# Fitting a nanobody to a hydrogenase maturation protease

This site on a bacterial hydrogenase maturation protease poses a problem of mixed chemistry. Its helices and loops set nonpolar side chains beside charged ones, so a binder has to cover greasy surface without stripping water from polar groups and leaving them unpaired.

Target sequence: MILIIAYGNSLRRDDGAGLVLAEVLERVWKDRRLEVHLESVHQLTPELAETIAGEQVSAVVFVDTRVVDPGVDNLKVQTRPLPPPENPSASMGHHVSPEVLMAYARYLYHKTPPAWLVTAPGVDFDHGEGLSQVALHALSGVPDFLRSLPCDWPLGPSRE

Starting nanobody: QVQLVESGGGSVQAGGSLRLSCAASGSISSIDAMGWFRQAPGKEREGVAALNTGLDETYYANSVKGRFTVSLDNAKNTVYLQMNSLKPEDTALYYCAAGMTLRQFSREIPVYVYWGQGTQVTVSA

Modelled complex:
């Protein structure tokens, strides 16, 4: 099963772009007959580490907004692998990040599923609902984004 | 995957009519919005007409109201655009788009994820 964890504030324009991107990914993957579970939250919390550590979780996909300058930055959906989990005490310790959650899953629950960060570009973070044209245009690129990745991403070949 | 194939474009004199078709195939169970967009050379792509299949709602750009009609054949998974009283300003590449109505931001928002290759419509004076 793919676990999608999307986070952002939908009352801050493009800060909600990750929430929308995750729903698109969920629907596309369900149409492809993949097992998917979506957790949508305003901010990451430590309790998500137990969800990440679930026996059924084969991969974790965190989805967020990336702040961009449209004059100089890439305006497409992007992904990167998360590094191997570190000891939680080595983190900054003042906020919950995807890396901290993966470390908690390893430290507290002895589970280390592969994890990825996927980001939508954002340019407008004023108060209000709705996405900018930059964010909306990037979302129309999701099929091409998925096509650019290995066919079994994010599940990948067995590591064991 | 979803594939959209447009057809029915061509050349016509001003005042004439054309009917565009867009056949959808593949994993279409999550598609609940379909529409037509157009792009003239040197201009931005604009919405022309759309329908939400779940709500039986249609939308038309002001520039095409009364002249264009969007319709859906559920049995063939095909959306049509009937274009009447065509004007030279309607000359553009017409795209079919399909997507999802998402319930983010306390209201329904259509997000068009799948796009056809486009079909050219040319209206001569």
């Amino acid at each position: 099963m793919i676990l999608i964890i999307a986070y952002g504030n939908s009352l801050r324009r493009d800060d909600g772009a990750g929430l929308v991107l995750a729903e698109v990914l969920e629907r596309v993957w369900k149409d492809r007959r993949l097992e998917v579970h979506l957790e949508s939250v305003h901010q990451l919390t430590p309790e998500l580490a137990e969800t990440i550590a679930g026996e059924q979780v084969s991969a974790v996909v965190f989805v967020d907004t990336r702040v961009v300058d449209p004059g100089v930055d890439n305006l497409k959906v992007q992904t990167r692998p998360l590094p191997p989990p570190e000891n939680p005490s080595a983190s900054m310790g003042h906020h919950v990040s995807p890396e901290v959650l993966m470390a908690y899953a390893r430290y507290l629950y002895h589970k280390t599923p592969p994890a990825w960060l996927v980001t939508a570009p954002g340019v407008d973070f004023d108060h209000g609902e709705g996405l900018s044209q930059v964010a909306l245009h990037a979302l129309s690129g999701v099929p091409d984004f998925l096509r650019s990745l290995p066919c079994d991403w994010p599940l990948g070949p067995s590591r064991e | 995957q979803v594939q959209l194939v447009e057809s029915g474009g061509g050349s016509v004199q001003a005042g004439g009519s054309l009917r565009l078709s867009c056949a959808a195939s593949g994993s279409i169970s999550s598609i609940d919005a379909m529409g037509w967009f157009r792009q003239a050379p040197g201009k931005e792509r604009e919405g022309v007409a759309a329908l939400n299949t779940g709500l039986d709602e249609t939308y038309y750009a002001n520039s095409v109201k009364g002249r264009f009609t969007v319709s859906l054949d559920n049995a063939k998974n095909t959306v049509y655009l009937q274009m009447n009283s065509l004007k030279p300003e309607d000359t553009a590449l017409y795209y079919c788009a399909a997507g999802m109505t998402l319930r983010q931001f306390s209201r329904e928002i259509p997000v068009y994820v799948y796009w056809g290759q486009g079909t050219q419509v040319t209206v001569s004076a």

All structures and binding outcomes here are computed, not measured.

In the starting model, the nanobody's CDR1 loop meets target R27 and D31. Its CDR3 loop spans target V20, E23, V24 and R27, the loop around target E129, and the helical surface at target L139 and P143. Each variant is built from the incumbent, the best design so far, and compared with it.

## Y112R

With Y112R in CDR3, the binder is predicted to bind less readily, and the incumbent stays. The tyrosine only grazes target S140, yet the arginine variant has no reliable pose. So faint a contact does not explain the loss; the ring may instead support the loop's shape.

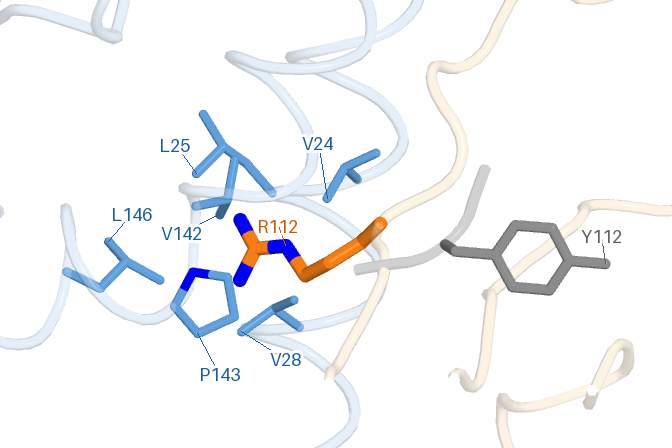
Y112R laid onto the earlier design's pose near target V24, V28 and P143, with the old side chain gray, the new one orange and target residues blue. These views use one predicted model apiece and draw its polar contacts as dashes; the text goes by what most predictions agree on, which may be fewer bonds.

## Y114R

Flagging Y114R in CDR3: predicted to be looser than the incumbent, and dropped. The tyrosine rests against target P143, while the arginine variant cannot be placed with confidence. Aromatic rings stack well on proline, and a flexible, charged chain is probably a poor substitute.

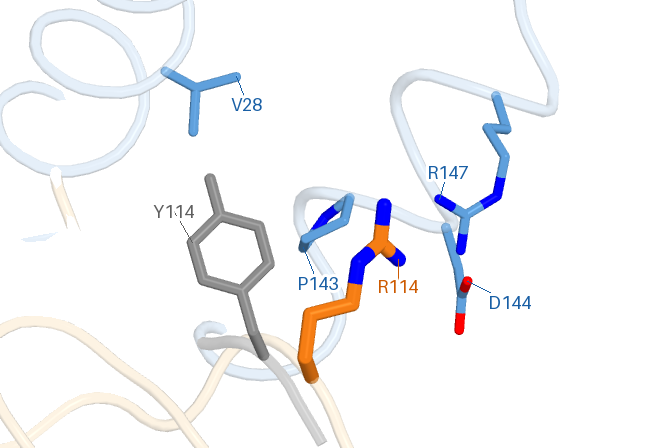
Y114R with target V28, P143, D144 and R147.

## L102I

If you make L102I in CDR3, predicted binding rises sharply, and this variant becomes the incumbent. Both side chains touch target V20 and E23, but isoleucine trades target R27 for V24. Branching nearer the backbone may fit these valines more snugly. Binder F105 and R107 also gain backbone hydrogen bonds to target E129.

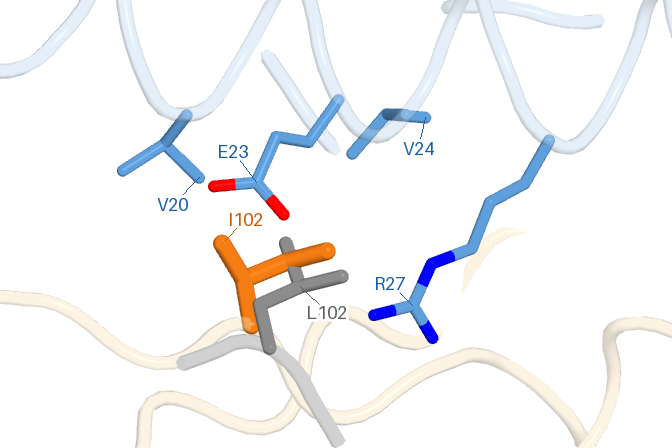
L102I with target V20, E23, V24 and R27.

## S30L

With S30L in CDR1, the binder is expected to bind more readily, and the replacement is kept. Serine lies against target R27 and hydrogen-bonds to target D31; leucine gives up that bonding and packs against both. Binder S27 now hydrogen-bonds to target D31, so the leucine may add buried surface while its neighbour satisfies the acid.

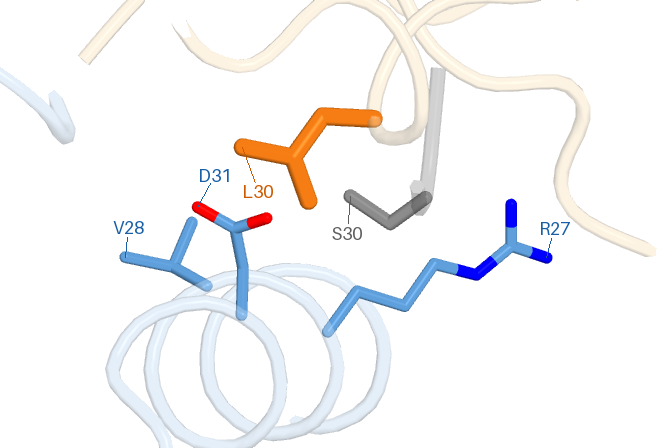
S30L with target R27, V28 and D31.

## R107Y

Flagging R107Y in CDR3: modelled as looser than the incumbent, and set aside. Arginine skims target E129, whereas tyrosine makes a backbone hydrogen bond to it and lies against target E129 and G130. The added contacts leave the decline unexplained.

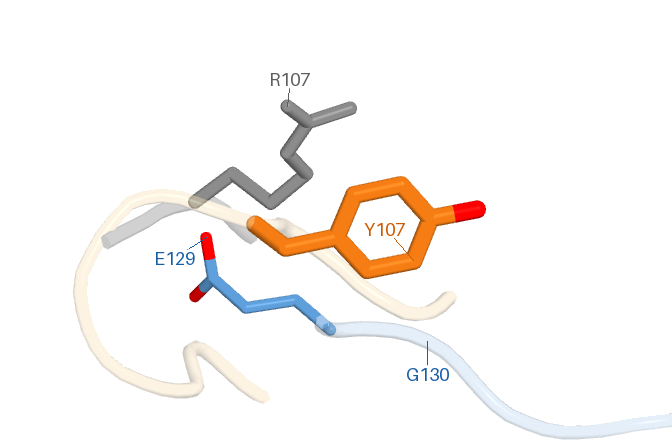
R107Y with target E129 and G130.

## Y114M

If you make Y114M, computed binding falls steeply, so tyrosine stays. Methionine loses the packing against target P143 and finds no lasting partner, while binder F105 loses its backbone hydrogen bond to target E129. Taken with Y114R, this suggests that the flat ring matters and nonpolar character alone is insufficient.

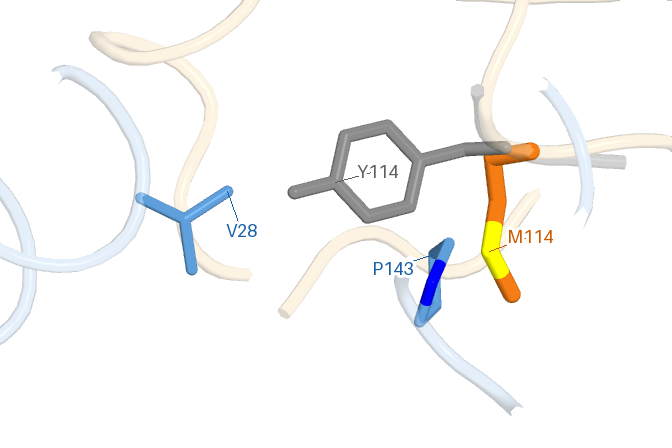
Y114M with target V28 and P143.

## S106N

With S106N in CDR3, the binder is predicted to bind less readily, and the incumbent holds. Serine hydrogen-bonds to target E129 through both backbone and side chain. Asparagine keeps only the backbone bond, and binder F105 loses its own. The short hydroxyl probably meets this acid at a better distance than the longer amide.

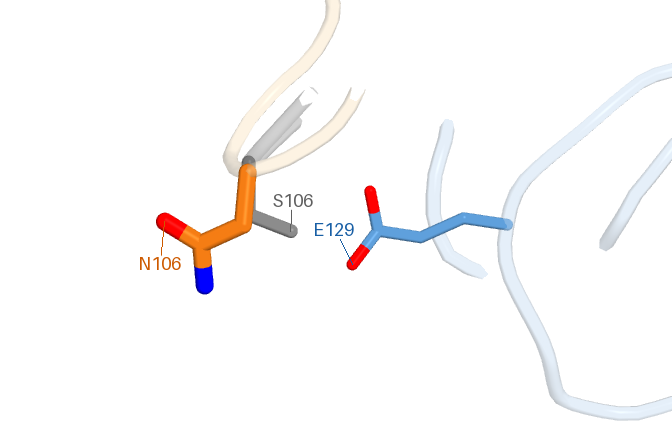
S106N with target E129.

## S27L

Flagging S27L in CDR1: predicted to be far looser than the incumbent, and discarded. A hydrogen bond to target D31 becomes plain packing, and binder L30 loses contact with target R27. Unlike S30L, this replacement may cover the carboxylate without another donor stepping in.

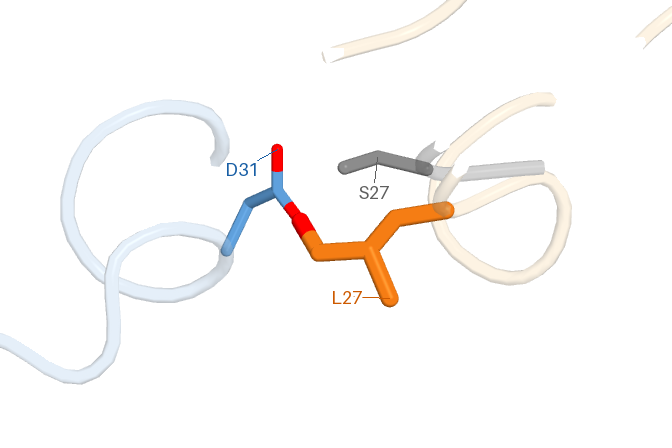
S27L with target D31.

## Q104L

If you make Q104L in CDR3, modelled binding stays about level, and glutamine is retained. Its hydrogen bond to the backbone of target G130 gives way to glancing contacts with target V20, E129 and G130. New packing between binder V111 and target V20 may offset the loss.

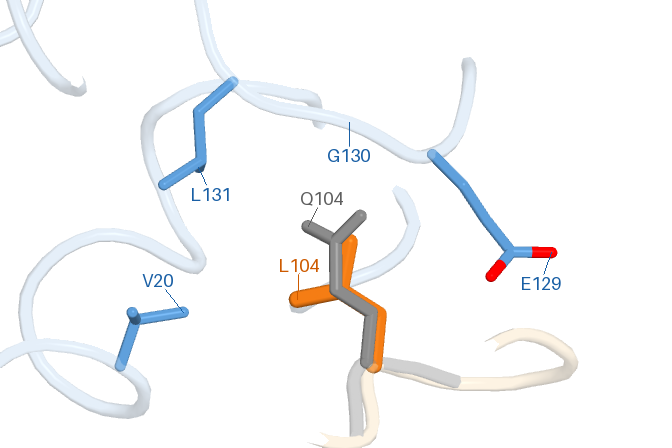
Q104L with target V20, E129, G130 and L131.

## S29T

With S29T in CDR1, the binder is expected to bind much less readily, so serine stays. Serine hydrogen-bonds to target D31, but threonine holds no stable contact despite also carrying a hydroxyl. Its extra methyl may turn that hydroxyl away or disturb the loop.

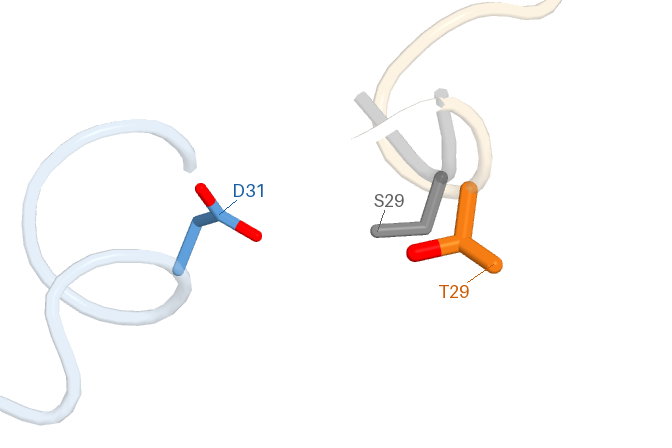
S29T with target D31.

## R107I and V113L

Flagging R107I with V113L in CDR3: predicted to be tighter than the incumbent, and both are carried forward. Isoleucine settles against target E129, which arginine only brushes. Leucine keeps valine's contacts with target V24 and P143 and reaches target S140, while binder I109 gains target L131. Fuller packing is a plausible cause, though neither replacement can take the credit alone.

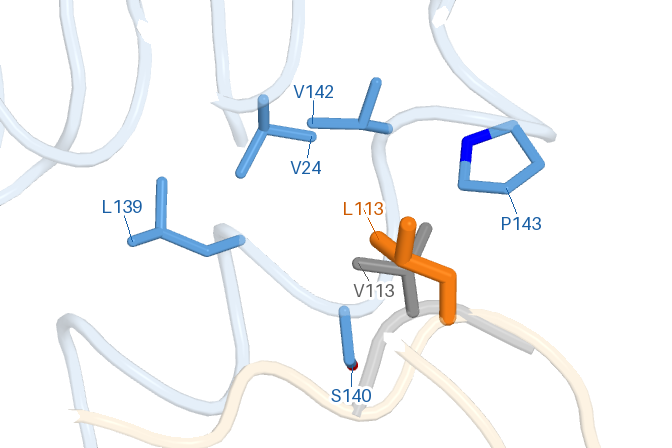
V113L with target V24, S140 and P143.

## S106T and P110T

If you make S106T and P110T in CDR3, computed binding hardly moves, and neither is adopted. T106 preserves serine's backbone and side-chain hydrogen bonds to target E129, consistent with a preference for a hydroxyl here. Binder position 110 only skirts target L136, whether proline or threonine.

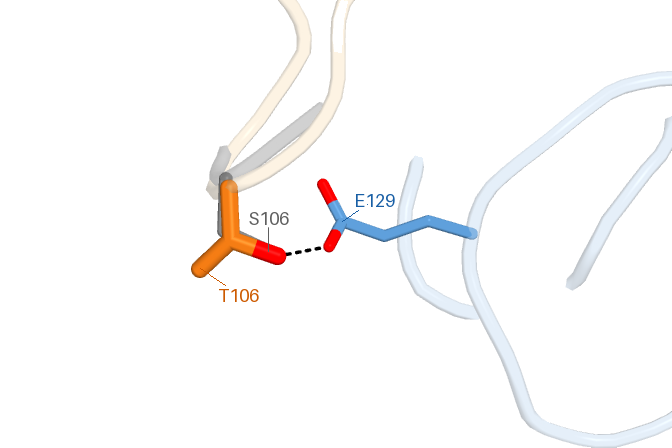
S106T with target E129.

## I102D and Y114I

With I102D and Y114I, the binder is predicted to bind far less readily, and the pair is rejected. In the incumbent, I102 sits against target V20, E23 and V24, and Y114 against target P143; the variant has no dependable pose. Placing an acid beside valines and a glutamate could be costly, as could losing the ring, but the effects cannot be separated.

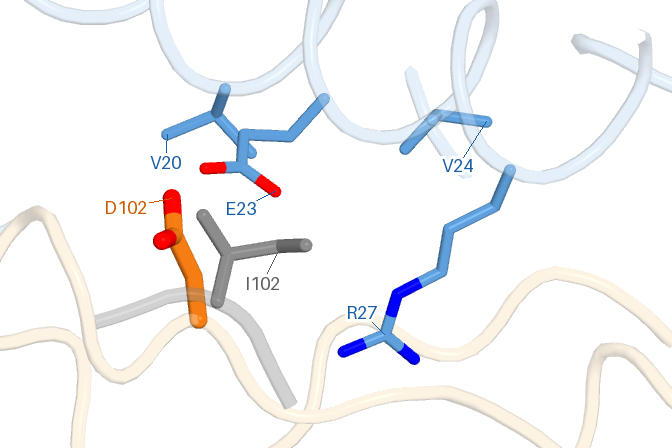
I102D with target V20, E23, V24 and R27.

## P110T and L113V

Flagging P110T with L113V: modelled as looser than the incumbent, which stands. Binder position 110 still only grazes target L136, while shortening leucine to valine keeps target P143 but loses V24 and S140. The shorter reach is the likelier cause, since P110T also appears in a neutral pair, though neither is tested alone.

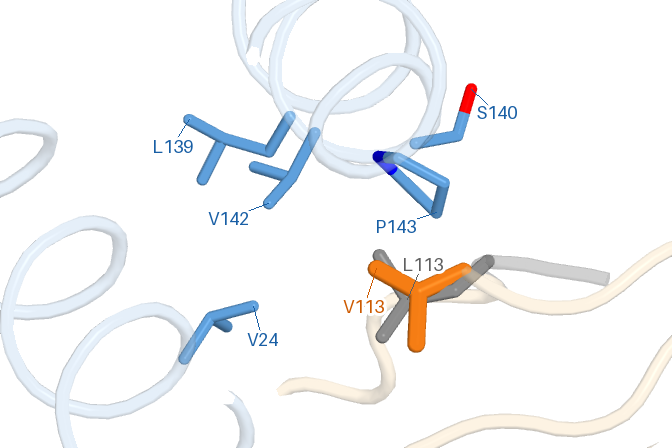
L113V with target V24, S140 and P143.

## L30Y and I107E

If you make L30Y and I107E, predicted binding goes down, and both are dropped. Tyrosine adds target V28 to leucine's contacts with target R27 and D31, while binder T101 loses its backbone hydrogen bond to target R27. Glutamate touches target E129 as isoleucine does, but brings like charges together. Repulsion may contribute; the tyrosine's share is unknown.

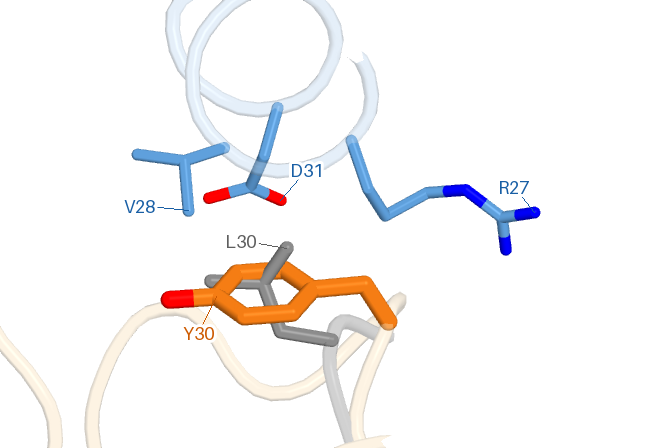
L30Y with target R27, V28 and D31.

## M100L and T101I

With M100L and T101I in CDR3, the binder is expected to bind more readily, giving a new incumbent. Leucine covers target V24 and R27 as methionine does. Isoleucine loses threonine's backbone hydrogen bond to target R27 and has no persistent contact, but binder S29 gains a backbone bond to that arginine. The loops may be better seated, though the contacts do not show which replacement is responsible.

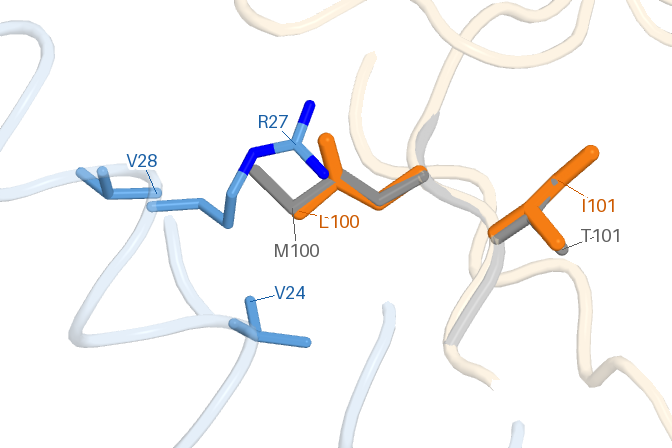
M100L and T101I with target V24, R27 and V28.

## L30R

Flagging L30R: predicted to be looser than the incumbent, so leucine stays. Arginine forms a salt bridge with target D31 but gives up leucine's packing against target R27 and V28. Binder S29 also loses its hydrogen bonds to target R27 and D31. The new charge pair apparently fails to repay what it displaces.

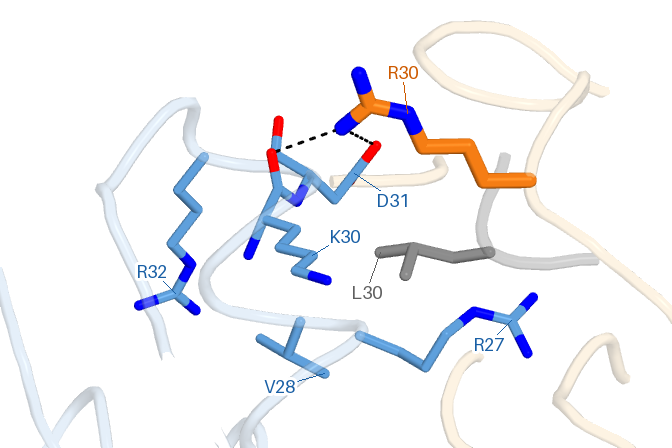
L30R with target R27, V28, D31 and R32.

## The resulting design

The best design carries S30L, M100L, T101I, L102I, R107I and V113L. It has a confidently modelled interface and is predicted to bind far better than the start.

Final sequence: QVQLVESGGGSVQAGGSLRLSCAASGSISLIDAMGWFRQAPGKEREGVAALNTGLDETYYANSVKGRFTVSLDNAKNTVYLQMNSLKPEDTALYYCAAGLIIRQFSIEIPVYLYWGQGTQVTVSA

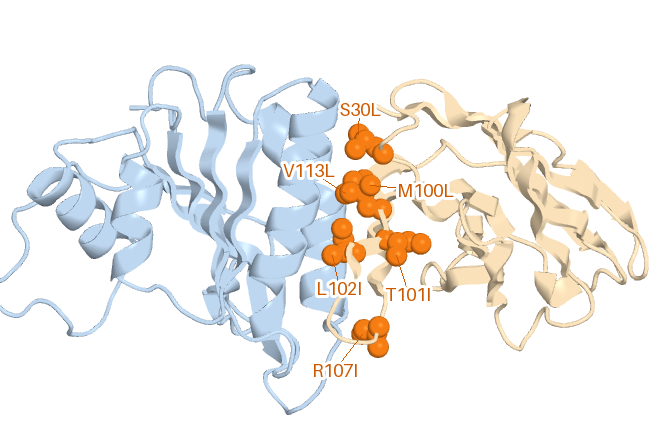
The whole final complex, with the target pale blue, the binder pale orange and side chains that differ from the start shown as orange spheres.

## What this target wants from a binder

Over the target's helices, the predictions favor nonpolar side chains of particular shapes. The clearest cases are binder I102 against target V20 and V24, binder L30 across target R27, V28 and D31, and the ring of binder Y114 on target P143. Binder L100 and L113 extend this cover around target V24, although they, like I101 and I107, are supported only by paired replacements.

At the target's acids, the predictions favor small hydroxyl side chains: binder S27 and S29 for target D31, and binder S106, or perhaps threonine, for target E129. Binder D32 keeps a salt bridge to target R27, but its contribution is untested. Binder position 104 accepts glutamine or leucine.

The predictions argue against enlarging binder S27 or S29, removing the rings of Y112 or Y114, and placing arginine at 30, asparagine at 106 or tyrosine at 107. More tentatively, they disfavor acids facing target E23 or E129. A new contact, even a salt bridge, needs weighing against the packing and hydrogen bonds it disturbs.